# Antibody swaps against an ABM domain-containing protein

The target is a eukaryotic ABM domain-containing protein.

Target sequence: MGTGVFVTVTVPADKVEEFLKVMEADVKGSRAEKGCQRFDLLDLGDNKFSFYEVYEDADAMAHHKTLPHYKGWADFKAANMDTVGASQTVVKFATAGPFP

Starting Fv (heavy chain H: and light chain L:, each numbered sequentially): VH: QVQLVQSGGEVKKPGASVKVSCKASGYTFDKSFISWVRQAPGQGLEWMGWIHRLKGYTNYEQKFQGRVTMTTDTSTGTAYMELRSLTSDDTAVYYCARQELLRSLSGSYYGMGVWGQGTTVTVSS VL: DIQLTQSPDSLAVSLGERATINCKSSQSLYDAEYDANLLAWYQQKPGQPPKLLIYWASTRESGVPDRFSGSGSGTDFTLTISSLQAEDVAVYYCQQNYLVPLTFGGGTKVDIK

Co-folded model of the target and the binder:
């Protein structure tokens, strides 16, 4: 049974190219983690994006946050706290049925 | 009650290695990280790295990368920290500490709640 | 890496008076996934390992007396001892759990005036 987060952010137009580079690394790196069951970047339009993430347990989620691809995202958010950071919302969940 | 019991103090010469053990006692089979933290005489606390007790994930602070190896023996509940190529700057008390996890839907590691008693390593010529 | 700066380096406080220790982080420690500021406070007495007092900036660890409280958010945090006791003479450290490498503040020595 997995534990997950659904993260949504809005990115200023002049930062979207940098954001997508950071998130390409985060998606690829996250999908290579043994404990990561899902990591999808979703384009919602109007420079709004969501990350759909599922990990096998809380330890796998904590491990994800120790890795360079997560740090790349964390640093981007810190540099854009008043916009990207301020826009961030998170929904937490457990997987309810057959998963994947 | 979970306790962390460390191996005894050691005196080493420059260029040697030291391997400090940290054994968990009590029944709790904890799927958590063990951090290693050192403190030179009269100085503050310095995080060296951590290892996940079950999964073996490691992360080392950059200044120790290449000189430190952290391992576990899950059958005995023991964590190890080996520091190589010692210099006098490595003279310190070395602590192991368990990272605490709030087990909920979105669990969080929140601090080091259980500490070993410390192991004094003295490096002198 | 996240740098934590504590102030003051030391302070002397009369028994029963308030002690206030500040910790400033080089970046925000707020994690939206946990809705928490990932900062902890530790007490260390001479010859002993550190003891966890406060986590998530303001939550007291079990068994810690009510006179210890934590506050703050983002980059600015405070540990307060509302009525200093003799057994509170120690060095106090802040520590962030937001990003690896985990880092500590430089420490604040609290003495009785």
């Amino acid at each position: 049974m997995g534990t997950g987060v659904f993260v949504t952010v809005t990115v200023p137009a002049d930062k979207v190219e940098e954001f997508l580079k950071v998130m390409e690394a985060d998606v690829k790196g996250s999908r290579a983690e043994k404990g990561c069951q899902r990591f999808d970047l979703l384009d919602l339009g109007d420079n709004k994006f969501s990350f759909y993430e599922v990990y096998e347990d809380a330890d796998a989620m904590a491990h994800h946050k120790t890795l360079p691809h997560y740090k790349g995202w964390a640093d981007f958010k810190a540099a854009n706290m008043d916009t990207v950071g301020a826009s961030q919302t998170v929904v937490k969940f457990a997987t309810a049925g057959p998963f994947p | 009650q979970v306790q962390l019991v460390q191996s005894g103090g050691e005196v080493k010469k420059p260029g040697a290695s030291v391997k400090v053990s940290c054994k968990a006692s009590g029944y709790t089979f904890d799927k958590s990280f063990i951090s290693w933290v050192r403190q030179a005489p009269g100085q503050g606390l310095e995080w060296m790295g951590w290892i996940h007790r079950l999964k073996g994930y490691t992360n080392y602070e950059q200044k120790f990368q290449g000189r430190v190896t952290m391992t576990t023996d899950t059958s005995t509940g023991t964590a190890y920290m080996e520091l190589r190529s010692l210099t006098s700057d490595d003279t310190a008390v070395y602590y192991c500490a368990r990272q605490e996890l709030l087990r909920s839907l979105s669990g969080s590691y929140y601090g080091m709640g259980v500490w070993g008693q410390g192991t004094t390593v003295t490096v002198s010529s | 890496d996240i740098q934590l700066t504590q102030s003051p380096d030391s302070l002397a406080v009369s028994l029963g008076e308030r002690a206030t220790i500040n910790c400033k982080s080089s970046q925000s420690l707020y994690d939206a996934e946990y809705d928490a500021n990932l900062l902890a406070w530790y007490q260390q007495k001479p010859g002993q390992p550190p003891k966890l007092l406060i986590y998530w900036a303001s939550t007291r660890e079990s068994g810690v007396p009510d006179r210890f409280s934590g506050s703050g958010s983002g980059t600015d945090f405070t540990l307060t001892i509302s009525s200093l006791q003799a057994e509170d003479v120690a060095v106090y450290y802040c520590q962030q759990n937001y990003l690896v490498p985990l880092t500590f503040g430089g420490g604040t020595k609290v003495d009785i005036k």

All structures here are computed, as is every verdict on whether a swap helps, harms or preserves binding; nothing is measured.

## Step 1: L:p.Ala32Met

Applied to the starting design, L:p.Ala32Met is predicted to disfavor binding. In CDR-L1, L:Ala32 rests against target Gln88. The methionine variant cannot be placed with confidence, so crowding by the longer side chain is only a guess. Alanine stays.

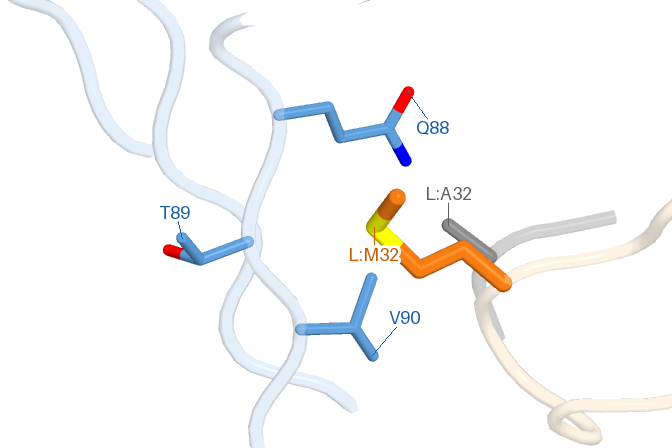
L:p.Ala32Met beside target Gln88, Thr89 and Val90, with the old side chain gray, the new one orange and target residues blue. Only one of the repeated predictions is pictured each time, with dashes for its possible hydrogen bonds; the discussion ignores those that don't recur across predictions.

## Step 2: L:p.Ser28Val

The predicted effect of L:p.Ser28Val on binding is roughly neutral. This CDR-L1 serine only grazes target Met81, whereas valine packs against it. The nonpolar pairing suits methionine but brings no clear benefit, so serine is retained.

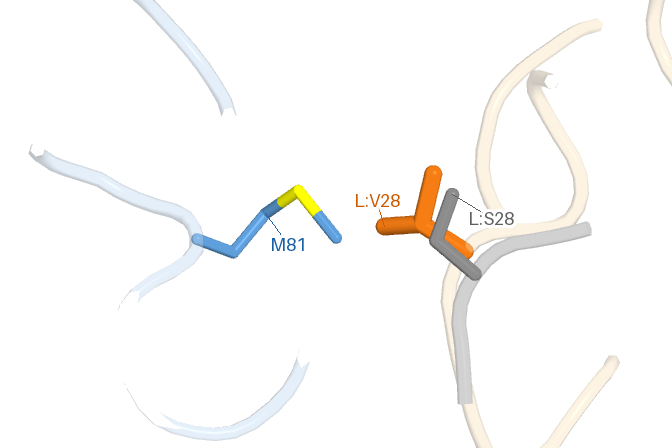
L:p.Ser28Val with target Met81.

## Step 3: H:p.Leu54Gly

By the model's reckoning, the H:p.Leu54Gly variant is a stronger binder than the starting design. Neither residue holds a steady target contact, but its CDR-H2 neighbor H:Tyr57 gains packing on target Ala60. Glycine may let the loop settle more favorably. This variant becomes the current lead.

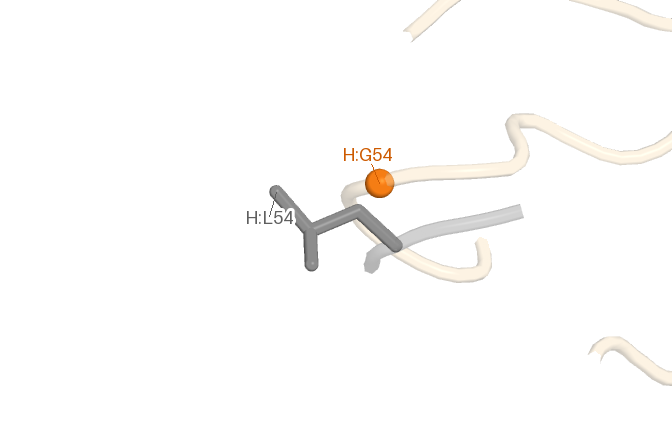
H:p.Leu54Gly, with no target residue near enough to draw.

## Step 4: L:p.Gln27Phe

The next swap is L:p.Gln27Phe, and the predicted outcome is a steep decline in binding. The CDR-L1 glutamine just brushes Ala78 on a target helix. With phenylalanine, the modelled arrangement is too uncertain to explain the loss. Glutamine remains.

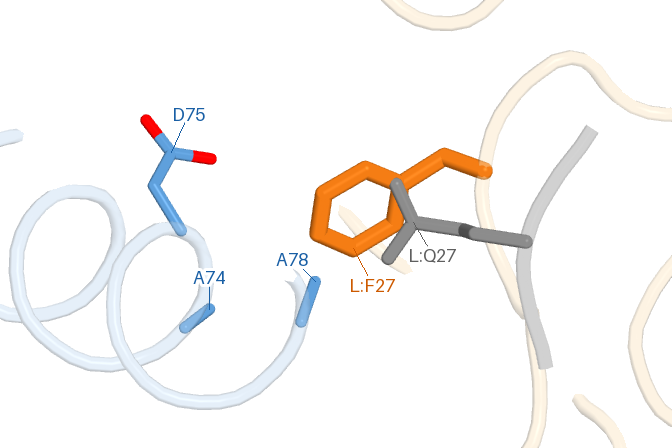
L:p.Gln27Phe with target Ala74, Asp75 and Ala78.

## Step 5: H:p.Leu101Ile

After H:p.Leu101Ile, the binder is expected to gain affinity over the current lead. In CDR-H3, leucine packs against target Ala58, while isoleucine only skims Ala58 and Asp59. These lighter contacts do not explain the gain, though branching nearer the backbone might steady the loop. Isoleucine is carried forward.

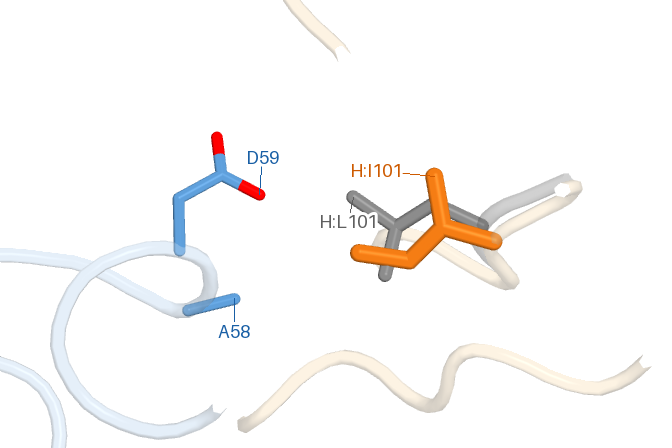
H:p.Leu101Ile with target Ala58 and Asp59.

## Step 6: H:p.Leu105Lys

Applied to the current lead, H:p.Leu105Lys is about binding-neutral in the model. This CDR-H3 leucine lies against target strand residues Lys92, Phe93 and Ala94, and its backbone hydrogen-bonds to target Thr3. Lysine keeps no steady contact, and L:Glu33 shifts from target Lys92 toward Met61 and the like-charged Glu53. Leucine stays, although its contacts appear dispensable.

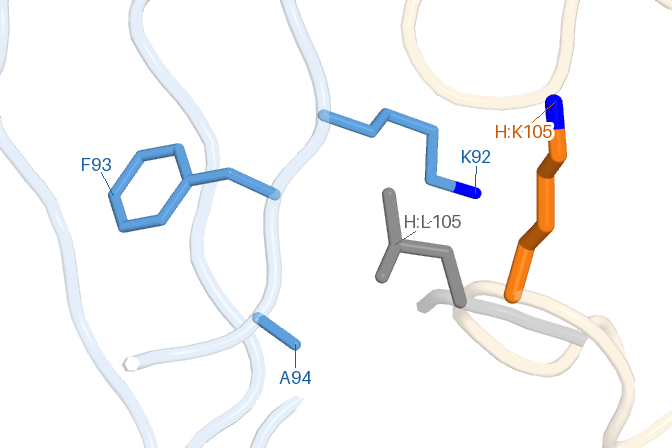
H:p.Leu105Lys with target Lys92, Phe93 and Ala94.

## Step 7: H:p.Leu105Gly

The computed effect of H:p.Leu105Gly on binding is negative. Only a faint touch on target Thr3 survives, while H:Lys55 gains packing on target Asp59. Lysine shed leucine's contacts without penalty, so the cost here may come from glycine making the loop too flexible. The swap is dropped.

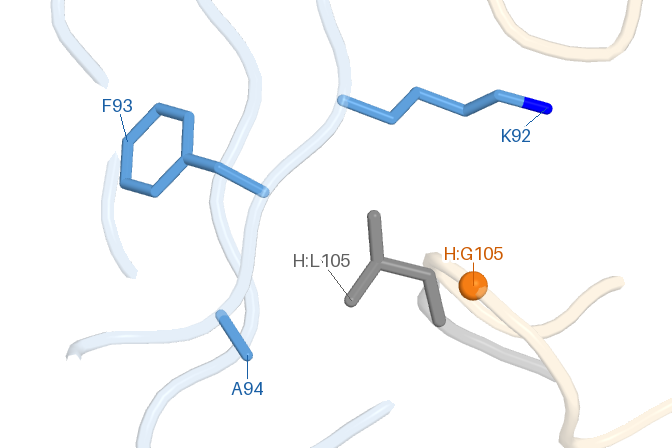
H:p.Leu105Gly with target Lys92, Phe93 and Ala94.

## Step 8: H:p.Tyr57Leu

The model rates the H:p.Tyr57Leu variant a much weaker binder than the current lead. The CDR-H2 tyrosine covers Ala60 and His63 on a target helix; leucine reaches only His63. H:Phe33, H:Leu105 and L:Glu33 also lose packing on target Ala62, Ala94 and Lys92, respectively, though H:Lys55 picks up target Asp59. The broad ring probably helps seat the whole antibody, and it is kept.

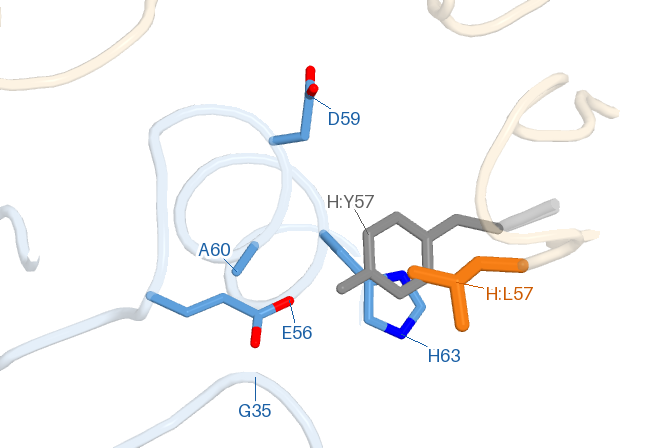
H:p.Tyr57Leu with target residues including Asp59, Ala60 and His63.

## Step 9: H:p.Asn59Tyr

The binder now receives H:p.Asn59Tyr, and the predicted outcome is improved binding. In CDR-H2, both the old asparagine and the new tyrosine pack against target Thr66. No new partner appears, but a ring may cover the threonine's methyl group better than a small amide does. Tyrosine joins the current lead.

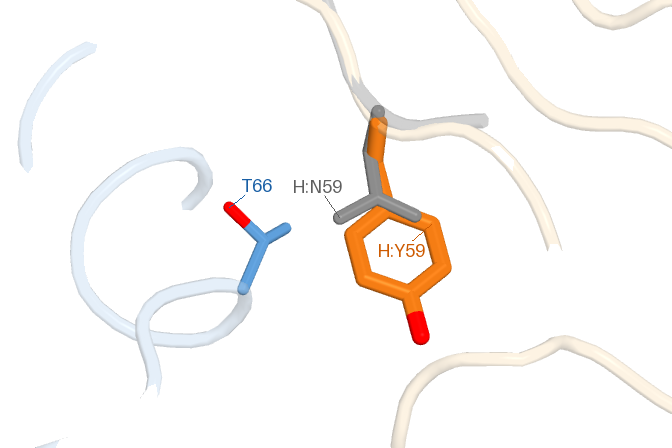
H:p.Asn59Tyr with target Thr66.

## Step 10: H:p.Phe33Leu

After H:p.Phe33Leu, the modelled affinity falls far below that of the current lead. The CDR-H1 phenylalanine presses on target Asp59 and Ala62, whereas leucine makes no lasting contact. H:Tyr57, H:Tyr59 and L:Glu33 lose packing too, and new contacts from H:Arg103 and L:Tyr34 evidently do not compensate. The ring seems to support the surrounding interface, so phenylalanine stays.

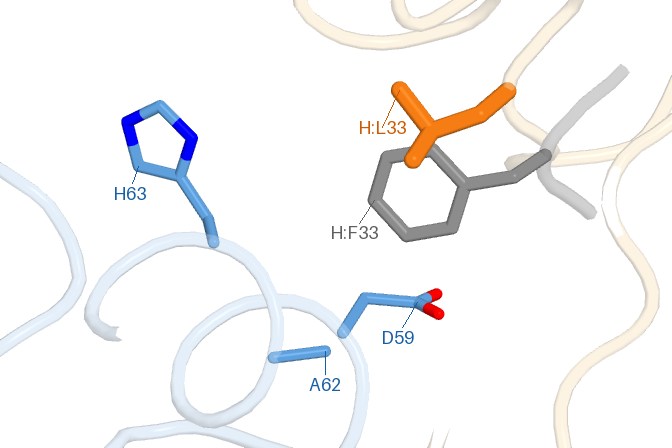
H:p.Phe33Leu with target Asp59, Ala62 and His63.

## Step 11: H:p.Lys31Asn

Applied to the current lead, H:p.Lys31Asn is predicted to leave binding about the same. Either residue at this CDR-H1 position makes only glancing contact with target Asp59, suggesting that the lysine's positive charge contributes little. The lead is unchanged.

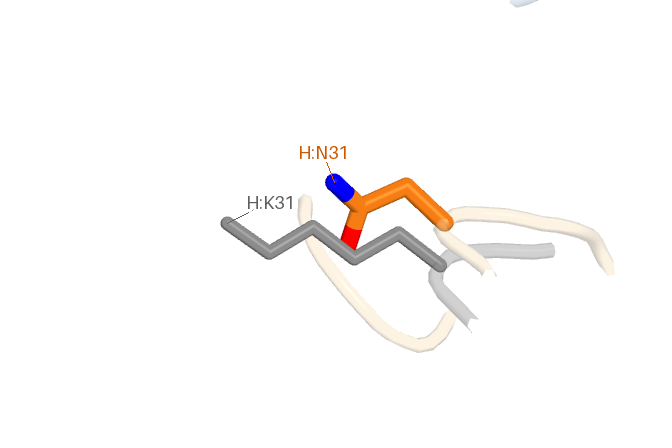
H:p.Lys31Asn, with no target residue close enough to show.

## Step 12: H:p.Tyr109Pro

The expected effect of H:p.Tyr109Pro on binding is negative. This CDR-H3 tyrosine hydrogen-bonds to target Asp59 and packs against both Asp59 and Ala62. Proline has neither the reach nor a hydrogen-bond donor, and loses these contacts, which probably accounts for the decline. L:Glu33 also slips from target Lys92 toward Val7, Met61 and Glu53. Tyrosine is retained.

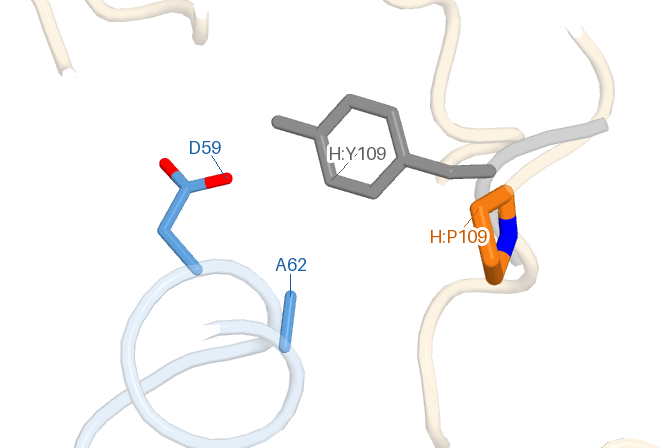
H:p.Tyr109Pro with target Asp59 and Ala62.

## Step 13: L:p.Glu33Phe

As the model sees it, the L:p.Glu33Phe variant binds more weakly than the current lead. The CDR-L1 glutamate packs against target Val5, Val90 and Lys92, forms a backbone hydrogen bond with Lys92 and makes a salt bridge to target Lys65. Phenylalanine adds packing on target Met61 and preserves everything except the salt bridge. The charge pair thus seems worth more than extra nonpolar contact, and glutamate remains.

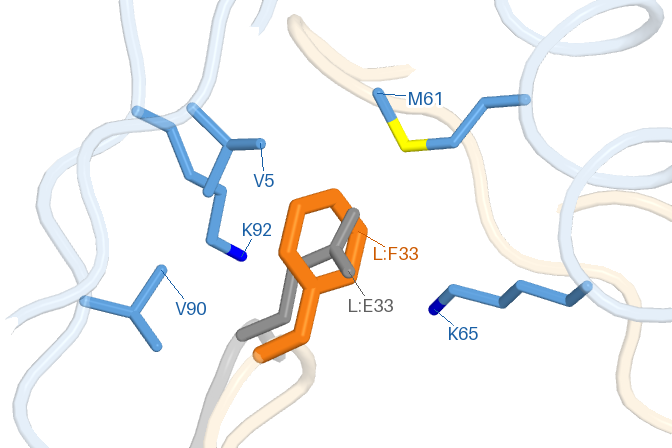
L:p.Glu33Phe with target Val5, Met61, Lys65, Val90 and Lys92.

## Step 14: H:p.Leu105Asn

Next comes H:p.Leu105Asn, with essentially no change in predicted binding. Asparagine keeps the backbone hydrogen bond to target Thr3 but gives up the packing along the target strand. Of the residues tried here, only glycine carries a cost, suggesting that having a side chain matters more than its chemistry. Leucine stays.

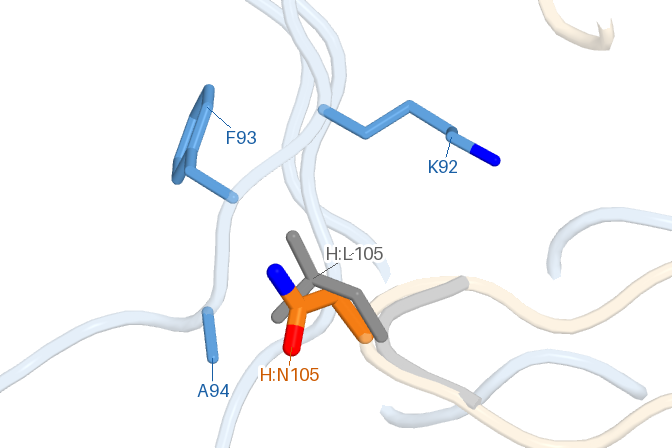
H:p.Leu105Asn with target Lys92, Phe93 and Ala94.

## Step 15: L:p.Val100Glu

After L:p.Val100Glu, the binder is predicted to lose much affinity relative to the current lead. Both residues pack on target Thr66 from CDR-L3, but L:Glu33 loses contact with target Val5. Thr66 is also covered by H:Trp50 and H:Tyr59, so the carboxylate may be shielded from water without a charged partner. Valine is kept.

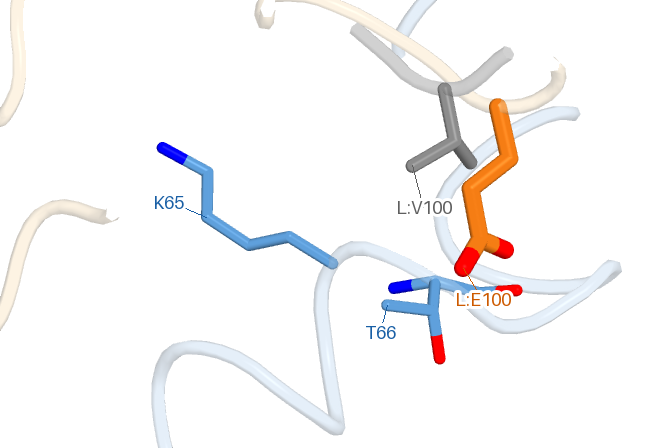
L:p.Val100Glu with target Lys65 and Thr66.

## Step 16: H:p.Ser106Gly

Applied to the current lead, H:p.Ser106Gly has little effect on computed binding. The CDR-H3 serine packs against target Lys92, while glycine merely brushes target Thr3 and Ala58. The serine's contact appears to add little, but the swap offers no gain and is not adopted.

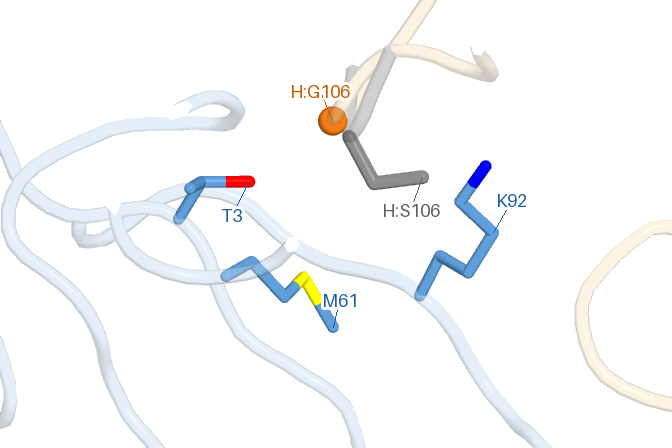
H:p.Ser106Gly with target Thr3, Met61 and Lys92.

## The final design

The best design overall carries H:p.Leu54Gly + H:p.Leu101Ile + H:p.Asn59Tyr. It is predicted to bind far better than the starting antibody, and its interface is modelled with confidence.

Final sequence: VH: QVQLVQSGGEVKKPGASVKVSCKASGYTFDKSFISWVRQAPGQGLEWMGWIHRGKGYTYYEQKFQGRVTMTTDTSTGTAYMELRSLTSDDTAVYYCARQEILRSLSGSYYGMGVWGQGTTVTVSS VL: DIQLTQSPDSLAVSLGERATINCKSSQSLYDAEYDANLLAWYQQKPGQPPKLLIYWASTRESGVPDRFSGSGSGTDFTLTISSLQAEDVAVYYCQQNYLVPLTFGGGTKVDIK

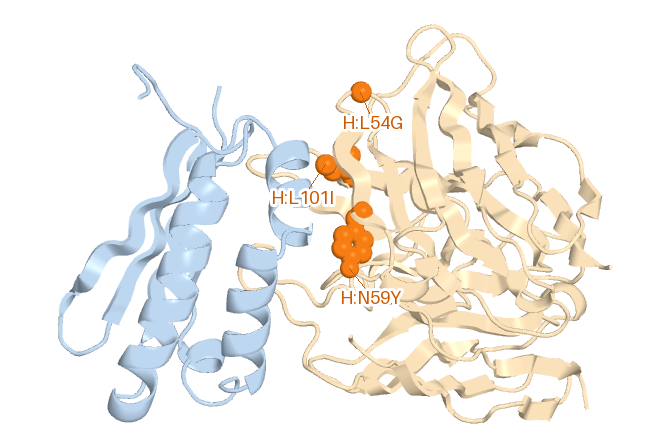
The whole final complex, with the target pale blue, the binder pale orange and side chains that differ from the start as orange spheres.

## What this target wants from a binder

The predictions favor aromatic side chains along the target helix from Asp59 to Thr66. H:Phe33 and H:Tyr57 appear essential to seating the antibody, since leucine is a very poor substitute for either. H:Tyr109 supplies both packing and a hydrogen bond to target Asp59. At target Thr66, the preferred partners are uncharged: tyrosine at H:59 and valine at L:100.

Paired charges also feature. The model prefers glutamate to phenylalanine at L:33, opposite target Lys65. The final interface includes salt bridges from H:Lys55 to target Glu56 and Asp57 and from H:Arg103 to target Asp59, although no swap tests these.

Glycine at H:54 and isoleucine at H:101 are favored despite little direct contact, perhaps through loop shape. H:31, H:106 and L:28 tolerate the alternatives tried, and H:105 accepts lysine or asparagine.

The predictions argue against removing the rings that face the helix, placing an acid at L:100 or putting glycine at H:105. With less structural certainty, they also disfavor methionine at L:32 and, strongly, phenylalanine at L:27.